Target: hemerythrin-like domain-containing protein from Azospirillum. MASVTVSTTLYRDHHASVGQLVDRIESQLAAPSVASDPASLIATVRELFGIFAVHLSLEDSALYPRLLAHRDTRLRSTAARFQAEMGDLRGRFDLYRTRWPGPVAVAKDPAAFVRETRDVVAALKHRIGREDRELYDLIDRAGLASVA

Starting nanobody, numbered sequentially from its first residue: QVQLQESGGGLVQAGGSLRLSCAASERSSFIKGMGWFRQGPGKEREFAAAIYLKSGRTYYADSVKGRFTISRDNDKNTVYLQMNSLKPDDTAVYYCAASKLPLGEFVRLPQLYAYWGQGTQVTVSS

Folding the sequences together gives this model.
């Protein structure tokens, strides 16, 4: 009987913080000199994945267990689908972070770093957008319906 | 990189008061919350109090609620822990910690804090 109200406010606040860093990274990637002078991009990407790891840790340890035990069948099945999809995405993020740990690695192939950064940031942006529109909106609706 | 500097620890008799301070470096604009953890002799590090810098919302461990007050001075990038009615069980090294995200109900989980101070000793004698 997991009828406890689940709030999305904290997780949406996290998405806003992530979104601000994504916007900054997108601006940095648009600069013509980014491959020859990547220091700012390196720093901002490090910050992004630092806060994203905390965000994922909270979703895994608190949000998803509550959703997967929720009485609403639609919410349970949607949460299970999103959780399964995150497994593949997390692997992609881990490979990226392993390849690009810092400036020495980046200096060996700056063009590849820029290209791969554009790709992983786009994937991350797409995922949080889907969470907002599909998962979090469903959570909010289920919360309103459960007040009776 | 953010650096946290605690001050205000010391020796005090039971029933007394101390005020701890934690100053964050001027590169702290990404910090969203700050808090205090403590570690007594032979014990695990435990949560004491936290505050969100934007909203001012506070959180307390049950063991300190009513006796400790956390507050902030955003202009100085500093948080304070006012500790009243101190007990020998409050003896610990007190660590300042900072998070890059609001943590909500998870403020007590030390692994979610990105930055840590070196600690300041508080000793409460009977």
């Amino acid at each position: 009987m997991a009828s406890v109200t689940v709030s999305t406010t904290l997780y949406r606040d996290h998405h806003a913080s992530v979104g601000q860093l994504v916007d900054r990274i997108e601006s940095q990637l648009a600069a013509p000199s980014v491959a020859s002078d990547p220091a700012s991009l390196i720093a901002t990407v490090r910050e992004l994945f630092g806060i994203f790891a905390v965000h994922l840790s909270l979703e895994d340890s608190a949000l998803y267990p509550r959703l997967l035990a929720h009485r609403d069948t639609r919410l349970r099945s949607t949460a299970a689908r999103f959780q399964a999809e995150m497994g593949d995405l997390r692997g992609r993020f881990d490979l990226y972070r392993t390849r690009w740990p810092g400036p020495v690695a980046v200096a060996k192939d700056p063009a590849a770093f820029v290209r791969e950064t554009r790709d992983v940031v786009a994937a991350l942006k797409h995922r949080i957008g889907r969470e907002d529109r599909e998962l979090y909106d469903l959570i909010d609706r289920a919360g309103l319906a459960s007040v009776a | 990189q953010v650096q946290l500097q605690e001050s205000g620890g010391g020796l005090v008799q039971a029933g007394g008061s101390l005020r701890l301070s934690c100053a964050a470096s001027e590169r702290s604009s990404f910090i969203k919350g700050m808090g205090w953890f403590r570690q007594g002799p032979g014990k695990e590090r435990e949560f004491a109090a936290a505050i969100y810098l934007k909203s001012g919302r506070t959180y307390y461990a049950d063991s300190v609620k009513g006796r400790f007050t956390i507050s902030r001075d955003n202009d100085k990038n500093t948080v304070y822990l006012q500790m009243n009615s101190l007990k020998p069980d409050d003896t610990a090294v007190y660590y300042c910690a900072a998070s890059k995200l609001p943590l909500g109900e998870f403020v007590r989980l030390p692994q979610l804090y990105a930055y840590w101070g070196q600690g300041t000793q508080v000793t409460v004698s009977s």

Every structure and every effect on binding described here is computed by a prediction model, so treat them all as educated guesses, not measurements.

## Design 1: K100->F + L101->T

Both edits fall in CDR3. In the starting design, the first template, K100 lies against the target's E47 and I51 and forms a salt bridge with E47. Its neighbor L101 packs against the target's H14, I51, V54 and H55.

The pair is predicted to weaken binding by a wide margin, so the template is unchanged. The model finds no reliable placement for the variant, which leaves no new contacts to read. A likely factor is that threonine is smaller and more polar than leucine and fills a greasy contact less well. The loss of the lysine's charge may also matter, and the pair can't separate the two.

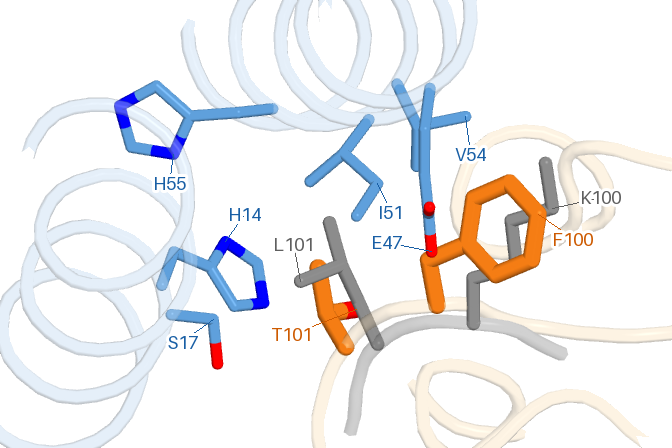
Close-up of K100->F and L101->T near the target's H14, E47, I51, V54 and H55, with the old side chains gray, the new ones orange and the target's residues blue. Throughout, dashed lines are the polar contacts of just the one model drawn; only those that persist from model to model count as bonds in the text.

## Design 2: P102->F + L112->K

P102 is in CDR3, and its backbone hydrogen-bonds to the target's H14. L112, further along the loop, packs on the target's L58.

Predicted affinity is essentially unchanged, and the template stays. F102 keeps the backbone hydrogen bond and adds contact with the target's D13. K112 still lies against L58 and gains a hydrogen bond to S57. These extra contacts bring no predicted benefit, and the model doesn't show why. A longer contact list is not the same as a better design.

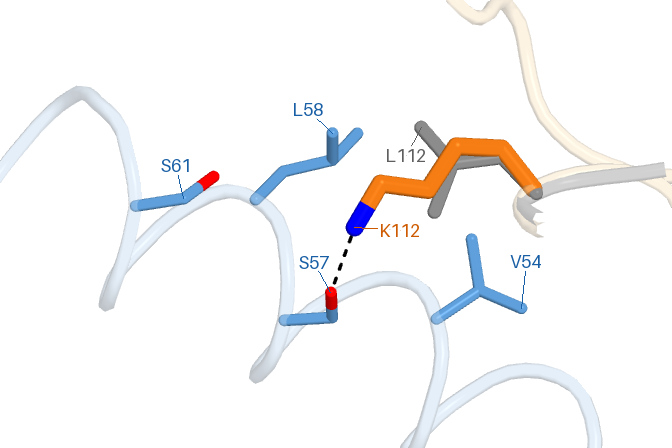
Close-up of L112->K near the target's V54, S57, L58 and S61.

## Design 3: F106->W + L112->F

F106, in CDR3, packs on the target's L10, L58 and A62. L112 shares L58 with it.

This design underperforms the template in silico, and the gap is large. The template is kept. The variant has no dependable modelled pose, so its contacts can't be compared. Both edits add bulk around L58, and crowding there is a reasonable suspicion, though either edit could be the main cause.

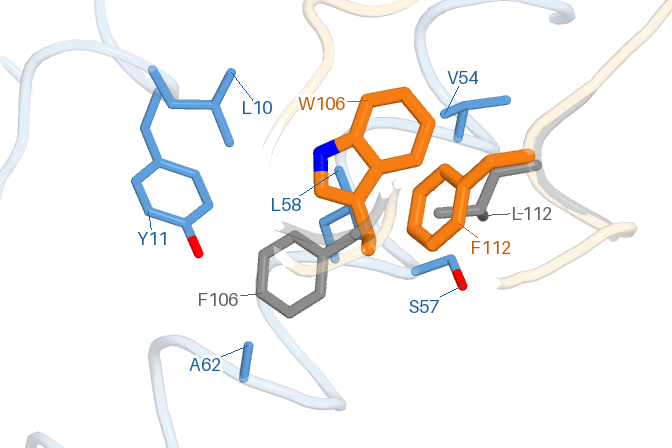
Close-up of F106->W and L112->F, laid onto the earlier design's pose, near the target's L10, L58 and A62.

## Design 4: G104->R + F106->Y

G104 has no side chain to offer and only grazes the target's L10. F106 again covers L10, L58 and A62.

The calculation disfavors the pair, plainly though not drastically, and the template stands. Y106 touches the same three target residues as phenylalanine did. R104 packs on the target's T9 and L10 and forms a salt bridge with D13. On contacts alone this looks like an improvement, so the contacts don't explain the result. One possibility is that tyrosine's hydroxyl is a poor fit for such nonpolar surroundings.

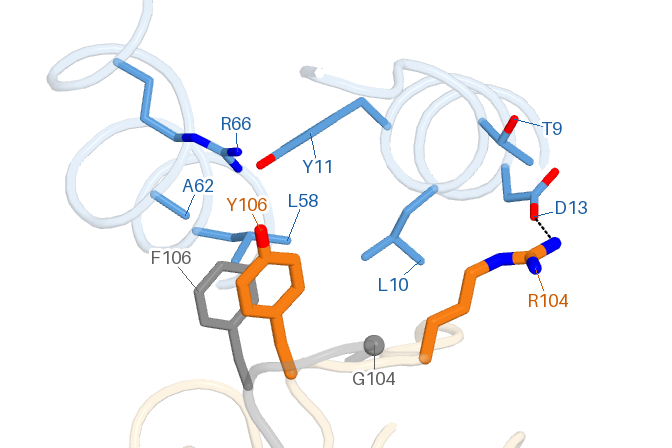
Close-up of G104->R and F106->Y near the target's T9, L10, D13, L58 and A62.

## Design 5: L101->G + L112->I

L101 packs on the target's H14, I51, V54 and H55, and L112 on its L58.

The predicted effect is strongly negative, and the edits are not carried forward. No trustworthy pose emerges. Glycine removes the whole side chain at 101, which would leave the target's I51 and V54 without their nonpolar partner. Isoleucine at 112 is a much gentler swap, but its share of the loss is untested.

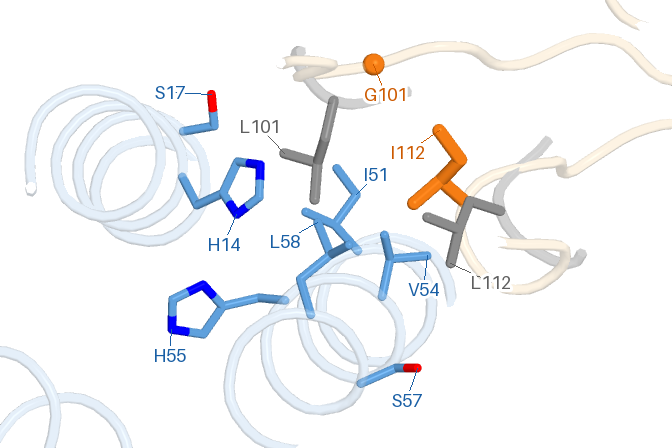
Close-up of L101->G and L112->I near the target's H14, I51, V54, H55 and L58.

## Design 6: P102->W + L103->V

P102 contributes its backbone hydrogen bond to the target's H14. L103, next in the loop, makes only marginal contact with the target's L10 and V54.

Binding is predicted to weaken greatly, so the template remains. The model can't place this variant with confidence. Tryptophan is far larger than proline and may not fit here. Phenylalanine at the same position was tolerated in Design 2, so the limit would be size rather than aromatic character. The valine edit can't be ruled out as a contributor.

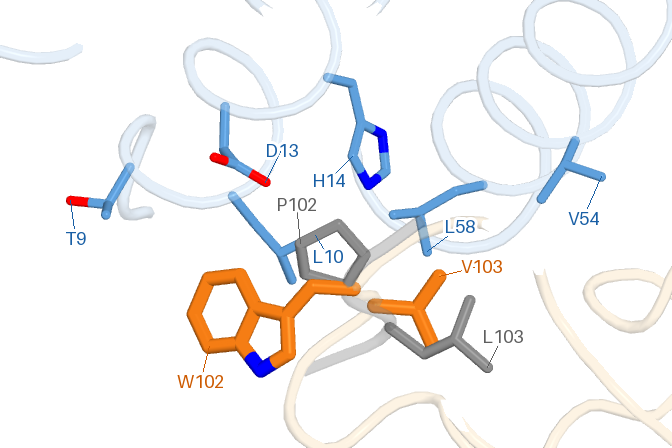
Close-up of P102->W and L103->V near the target's L10, D13, H14 and V54.

## Design 7: S29->D + Q111->M

S29 is in CDR1 and Q111 in CDR3. Neither has a steady contact with the target in the template.

This design outperforms the template in silico and becomes the new template. D29 now forms a salt bridge with the target's R24, and the neighboring F30 packs on the target's L21. M111 still touches nothing steadily. Opposite charges make the aspartate the easier edit to rationalize, but the two were never tested apart.

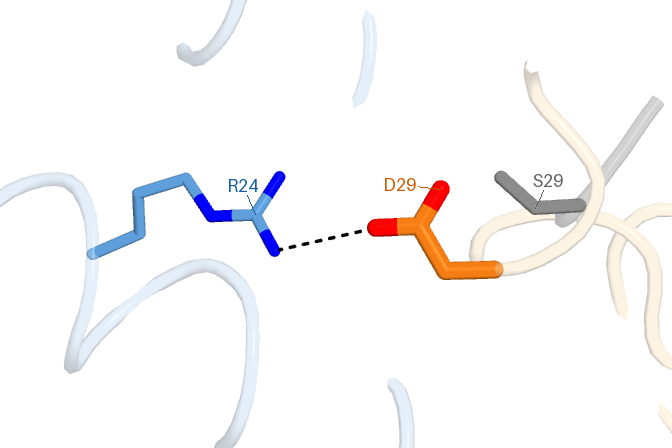
Close-up of S29->D near the target's R24.

## Design 8: K100->H + E105->D

Both CDR3 residues are charged. K100 pairs with the target's E47 and packs on I51, while E105 forms a salt bridge with the target's R66.

Predicted affinity decreases sharply, and the template holds. There is no confident structure to inspect. Histidine is often uncharged near neutral pH, so it is a less dependable partner for E47 than lysine. Aspartate keeps the charge of glutamate on a shorter side chain, and its effect can't be separated out.

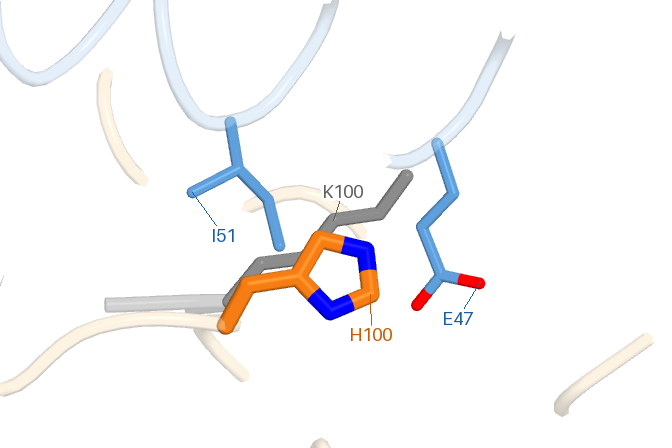
Close-up of K100->H near the target's E47 and I51.

## Design 9: Y52->I + L101->I

Y52, in CDR2, comes only marginally near the target's D13. L101 packs on H14, I51, V54 and H55.

The pair is predicted to weaken binding, by a clear but not extreme amount. The template is retained. I101 holds on to H14 and I51 but loses V54 and H55, and I52 touches nothing steadily. Elsewhere, M111 picks up the target's S57, while K32 loses its hydrogen bond to Q20. Isoleucine is as greasy as leucine but differently branched, so shape may matter at 101 as well as polarity.

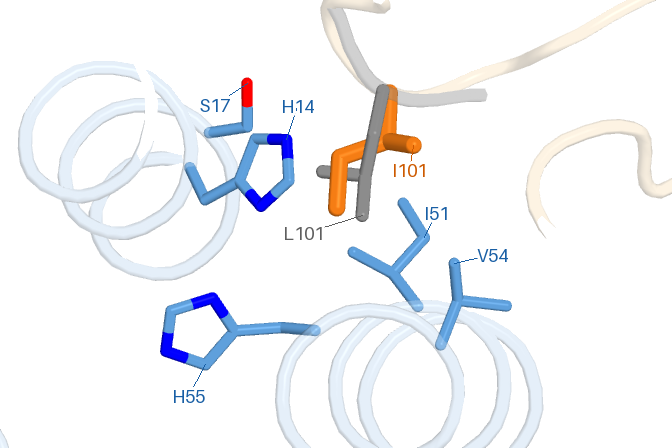
Close-up of L101->I near the target's H14, I51, V54 and H55.

## Design 10: F30->W + K100->Y

F30, in CDR1, packs on the target's L21 and R24. K100 has its salt bridge with E47 and its contact with I51.

The calculation strongly disfavors this combination, and the template is unchanged. The pose is too uncertain to interpret. Tyrosine gives up lysine's positive charge beside E47, while tryptophan adds bulk at 30. Either could be responsible.

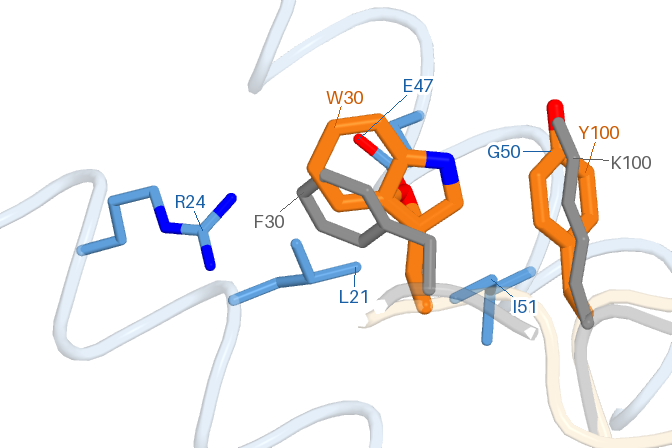
Close-up of F30->W and K100->Y near the target's L21, R24, E47 and I51.

## Design 11: L101->W + F106->G

These edits hit two nonpolar CDR3 contacts at once: L101 on H14, I51, V54 and H55, and F106 on L10, L58 and A62.

The design falls far below the template in the predictions, and nothing is carried forward. No reliable pose is found. Glycine strips away the ring that covers L10, L58 and A62, which is probably costly, while tryptophan may be too large at 101.

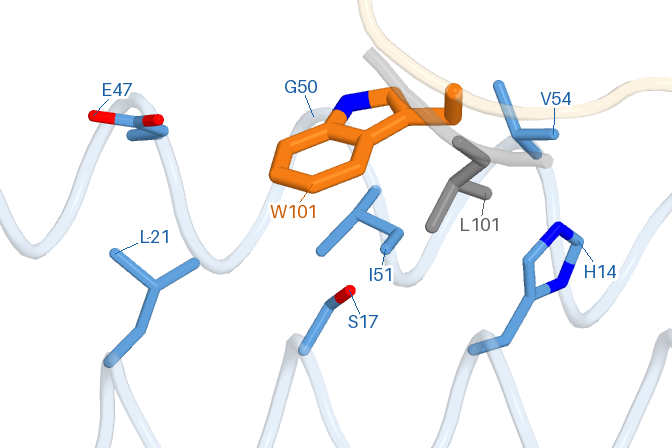
Close-up of L101->W near the target's H14, E47, I51 and V54.

## Design 12: F30->L + F106->L

Two phenylalanines become leucines. F30 packs on the target's L21 and R24, and F106 on its L10, L58 and A62.

Predicted binding drops by a large amount, so the template stays. The model offers no confident arrangement. Leucine is nonpolar too, which suggests that greasiness alone is not enough and that at least one of these sites needs the aromatic ring. This design can't say which.

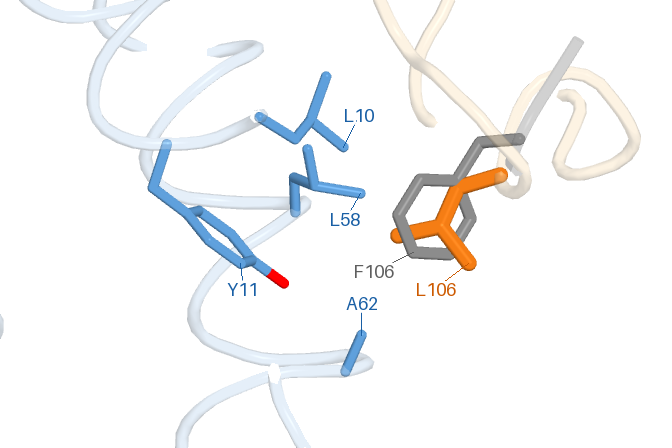
Close-up of F106->L near the target's L10, Y11, L58 and A62.

## Design 13: F30->W + L101->W

Tryptophan goes in at two sites, in place of F30 on L21 and R24 and of L101 on H14, I51, V54 and H55.

The predicted effect is markedly negative, and the template survives. Again the variant can't be placed dependably. Both edits add bulk to side chains that already have partners, so a poor fit is plausible at one site or both.

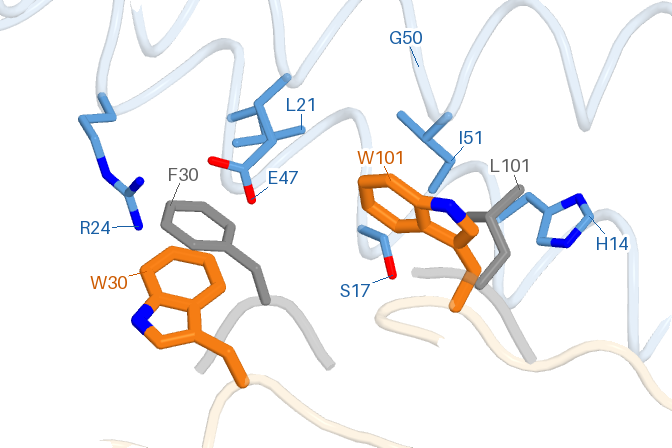
Close-up of F30->W and L101->W near the target's H14, L21, R24 and I51.

## Design 14: S55->D + K100->L

S55, in CDR2, has no steady target contact. K100 forms its salt bridge with the target's E47 and packs on I51.

Binding is predicted to strengthen by a large margin, and this design becomes the new template. L100 still packs on E47 and I51, without the salt bridge. F106 now also reaches the target's Y11, M111 packs on V54, and Y115 hydrogen-bonds to E47. In exchange, L101 loses H55 and P102 loses its backbone bond to H14. Leucine's nonpolar side chain probably suits I51 better than a charged one. D55 touches nothing, so its contribution is unknown.

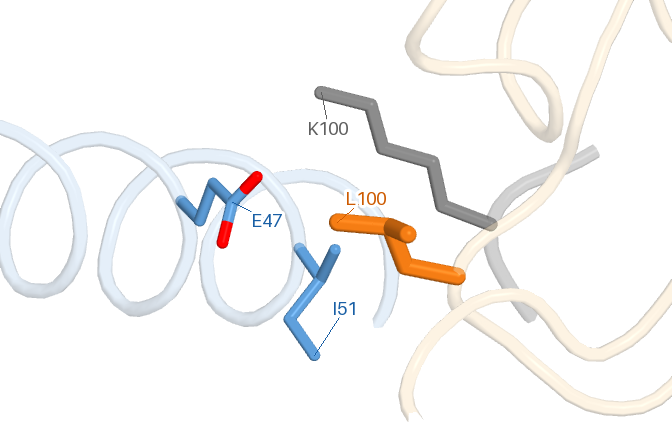
Close-up of K100->L near the target's E47 and I51.

## Design 15: P102->S + F106->M

P102 packs on the target's D13 and H14, and F106 on its L10, Y11, L58 and A62.

This pair underperforms badly in silico, and the template is kept. No confident pose is available. Methionine is nonpolar but has no ring, so the loss may again reflect a need for an aromatic at 106. The serine edit remains a possible contributor.

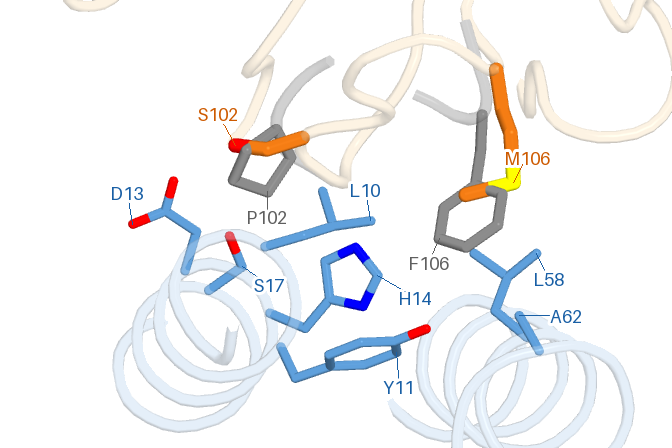
Close-up of P102->S and F106->M near the target's L10, Y11, D13, H14 and L58.

## Design 16: K32->L + F106->S

K32, in CDR1, hydrogen-bonds to the target's Q20. F106 covers L10, Y11, L58 and A62.

Predicted affinity falls steeply, and the template is unchanged. The modelled pose is not dependable. Serine is small and polar, a poor substitute for a ring among nonpolar residues. Leucine at 32 also can't form the lysine's hydrogen bond, so the blame may be shared.

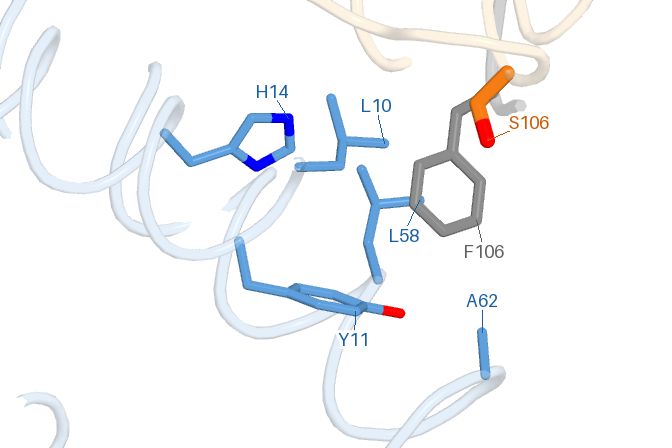
Close-up of F106->S, laid onto the earlier design's pose, near the target's L10, Y11, L58 and A62.

## Design 17: V107->A + A114->S

Both residues are in CDR3, and neither has a steady contact with the target.

The calculation favors the pair, and it becomes the new template. A107 still touches nothing, and S114 only brushes the target's I51. The backbone hydrogen bond from P102 to H14 returns. These small changes don't clearly explain the gain, and neither edit can be credited alone.

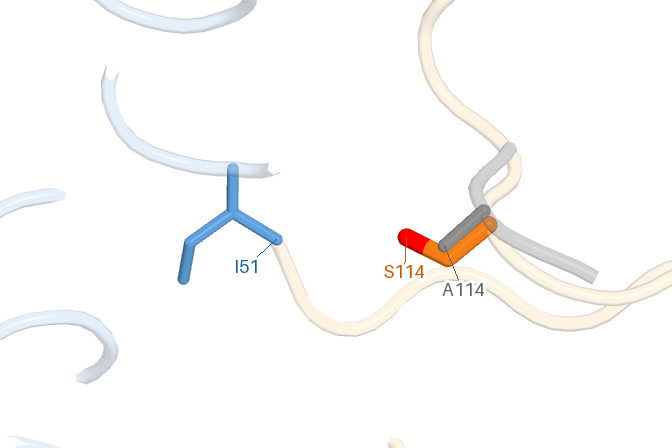
Close-up of A114->S near the target's I51.

## Design 18: F30->L + R108->S

F30 packs on the target's Q20, L21 and R24. R108, in CDR3, has no steady target contact.

The predictions put this design level with the template, which is therefore kept. L30 touches the same three residues as phenylalanine did, S108 touches nothing, and D29 shows a salt bridge with R24. A nonpolar leucine seems an adequate replacement at 30 in this template.

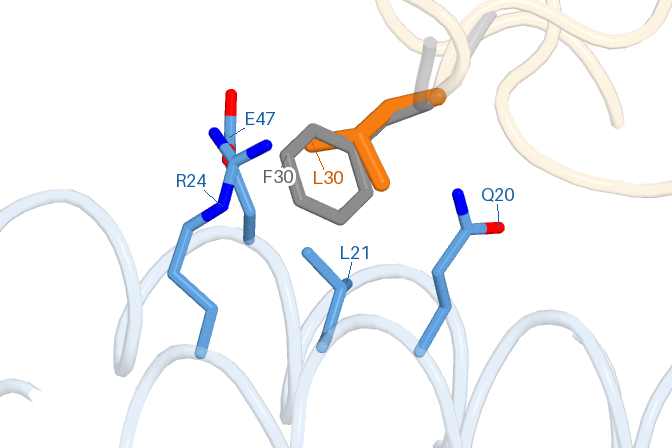
Close-up of F30->L near the target's Q20, L21 and R24.

## The overall best

The best design is the template set by Design 17. It carries S29->D, Q111->M, S55->D, K100->L, V107->A and A114->S, and is predicted to bind far better than the starting nanobody.

Final sequence: QVQLQESGGGLVQAGGSLRLSCAASERSDFIKGMGWFRQGPGKEREFAAAIYLKDGRTYYADSVKGRFTISRDNDKNTVYLQMNSLKPDDTAVYYCAASLLPLGEFARLPMLYSYWGQGTQVTVSS

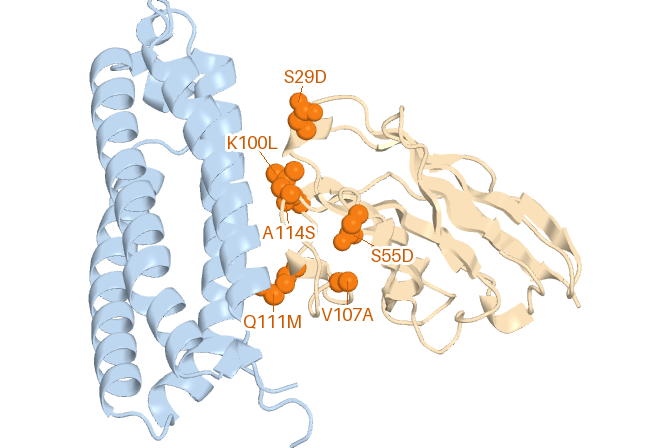
The whole final complex, with the target in pale blue, the binder in pale orange, and the side chains that differ from the start as orange spheres.

## What this target wants from a binder

The predictions favor a mostly nonpolar CDR3 surface, supported by CDR1.

Position 106 calls for phenylalanine, which sits on the target's L10, L58 and A62. Tryptophan, tyrosine, leucine, methionine, serine and glycine all lose there, though always alongside a second edit. Position 101 favors leucine against H14, I51 and V54. Threonine, glycine, isoleucine and tryptophan all lose, again in pairs, with isoleucine the mildest.

At 100, leucine over E47 and I51 appears in the largest predicted gain, while phenylalanine, histidine and tyrosine appear only in losing pairs. At 102, proline serves well beside D13 and H14. Phenylalanine is tolerated in one pair, while the pairs with tryptophan or serine fail.

In CDR1, position 30 needs a nonpolar side chain near L21 and R24. Leucine can suffice, but tryptophan appears only in failures. K32 is worth keeping for its hydrogen bond to Q20, and an acidic residue at 29 may help by facing R24.

The predictions advise against shrinking, enlarging or adding polarity at 101 and 106. They also caution against trusting added contacts by themselves: Design 4 gains a salt bridge and still loses, while Design 14 gives one up and gains.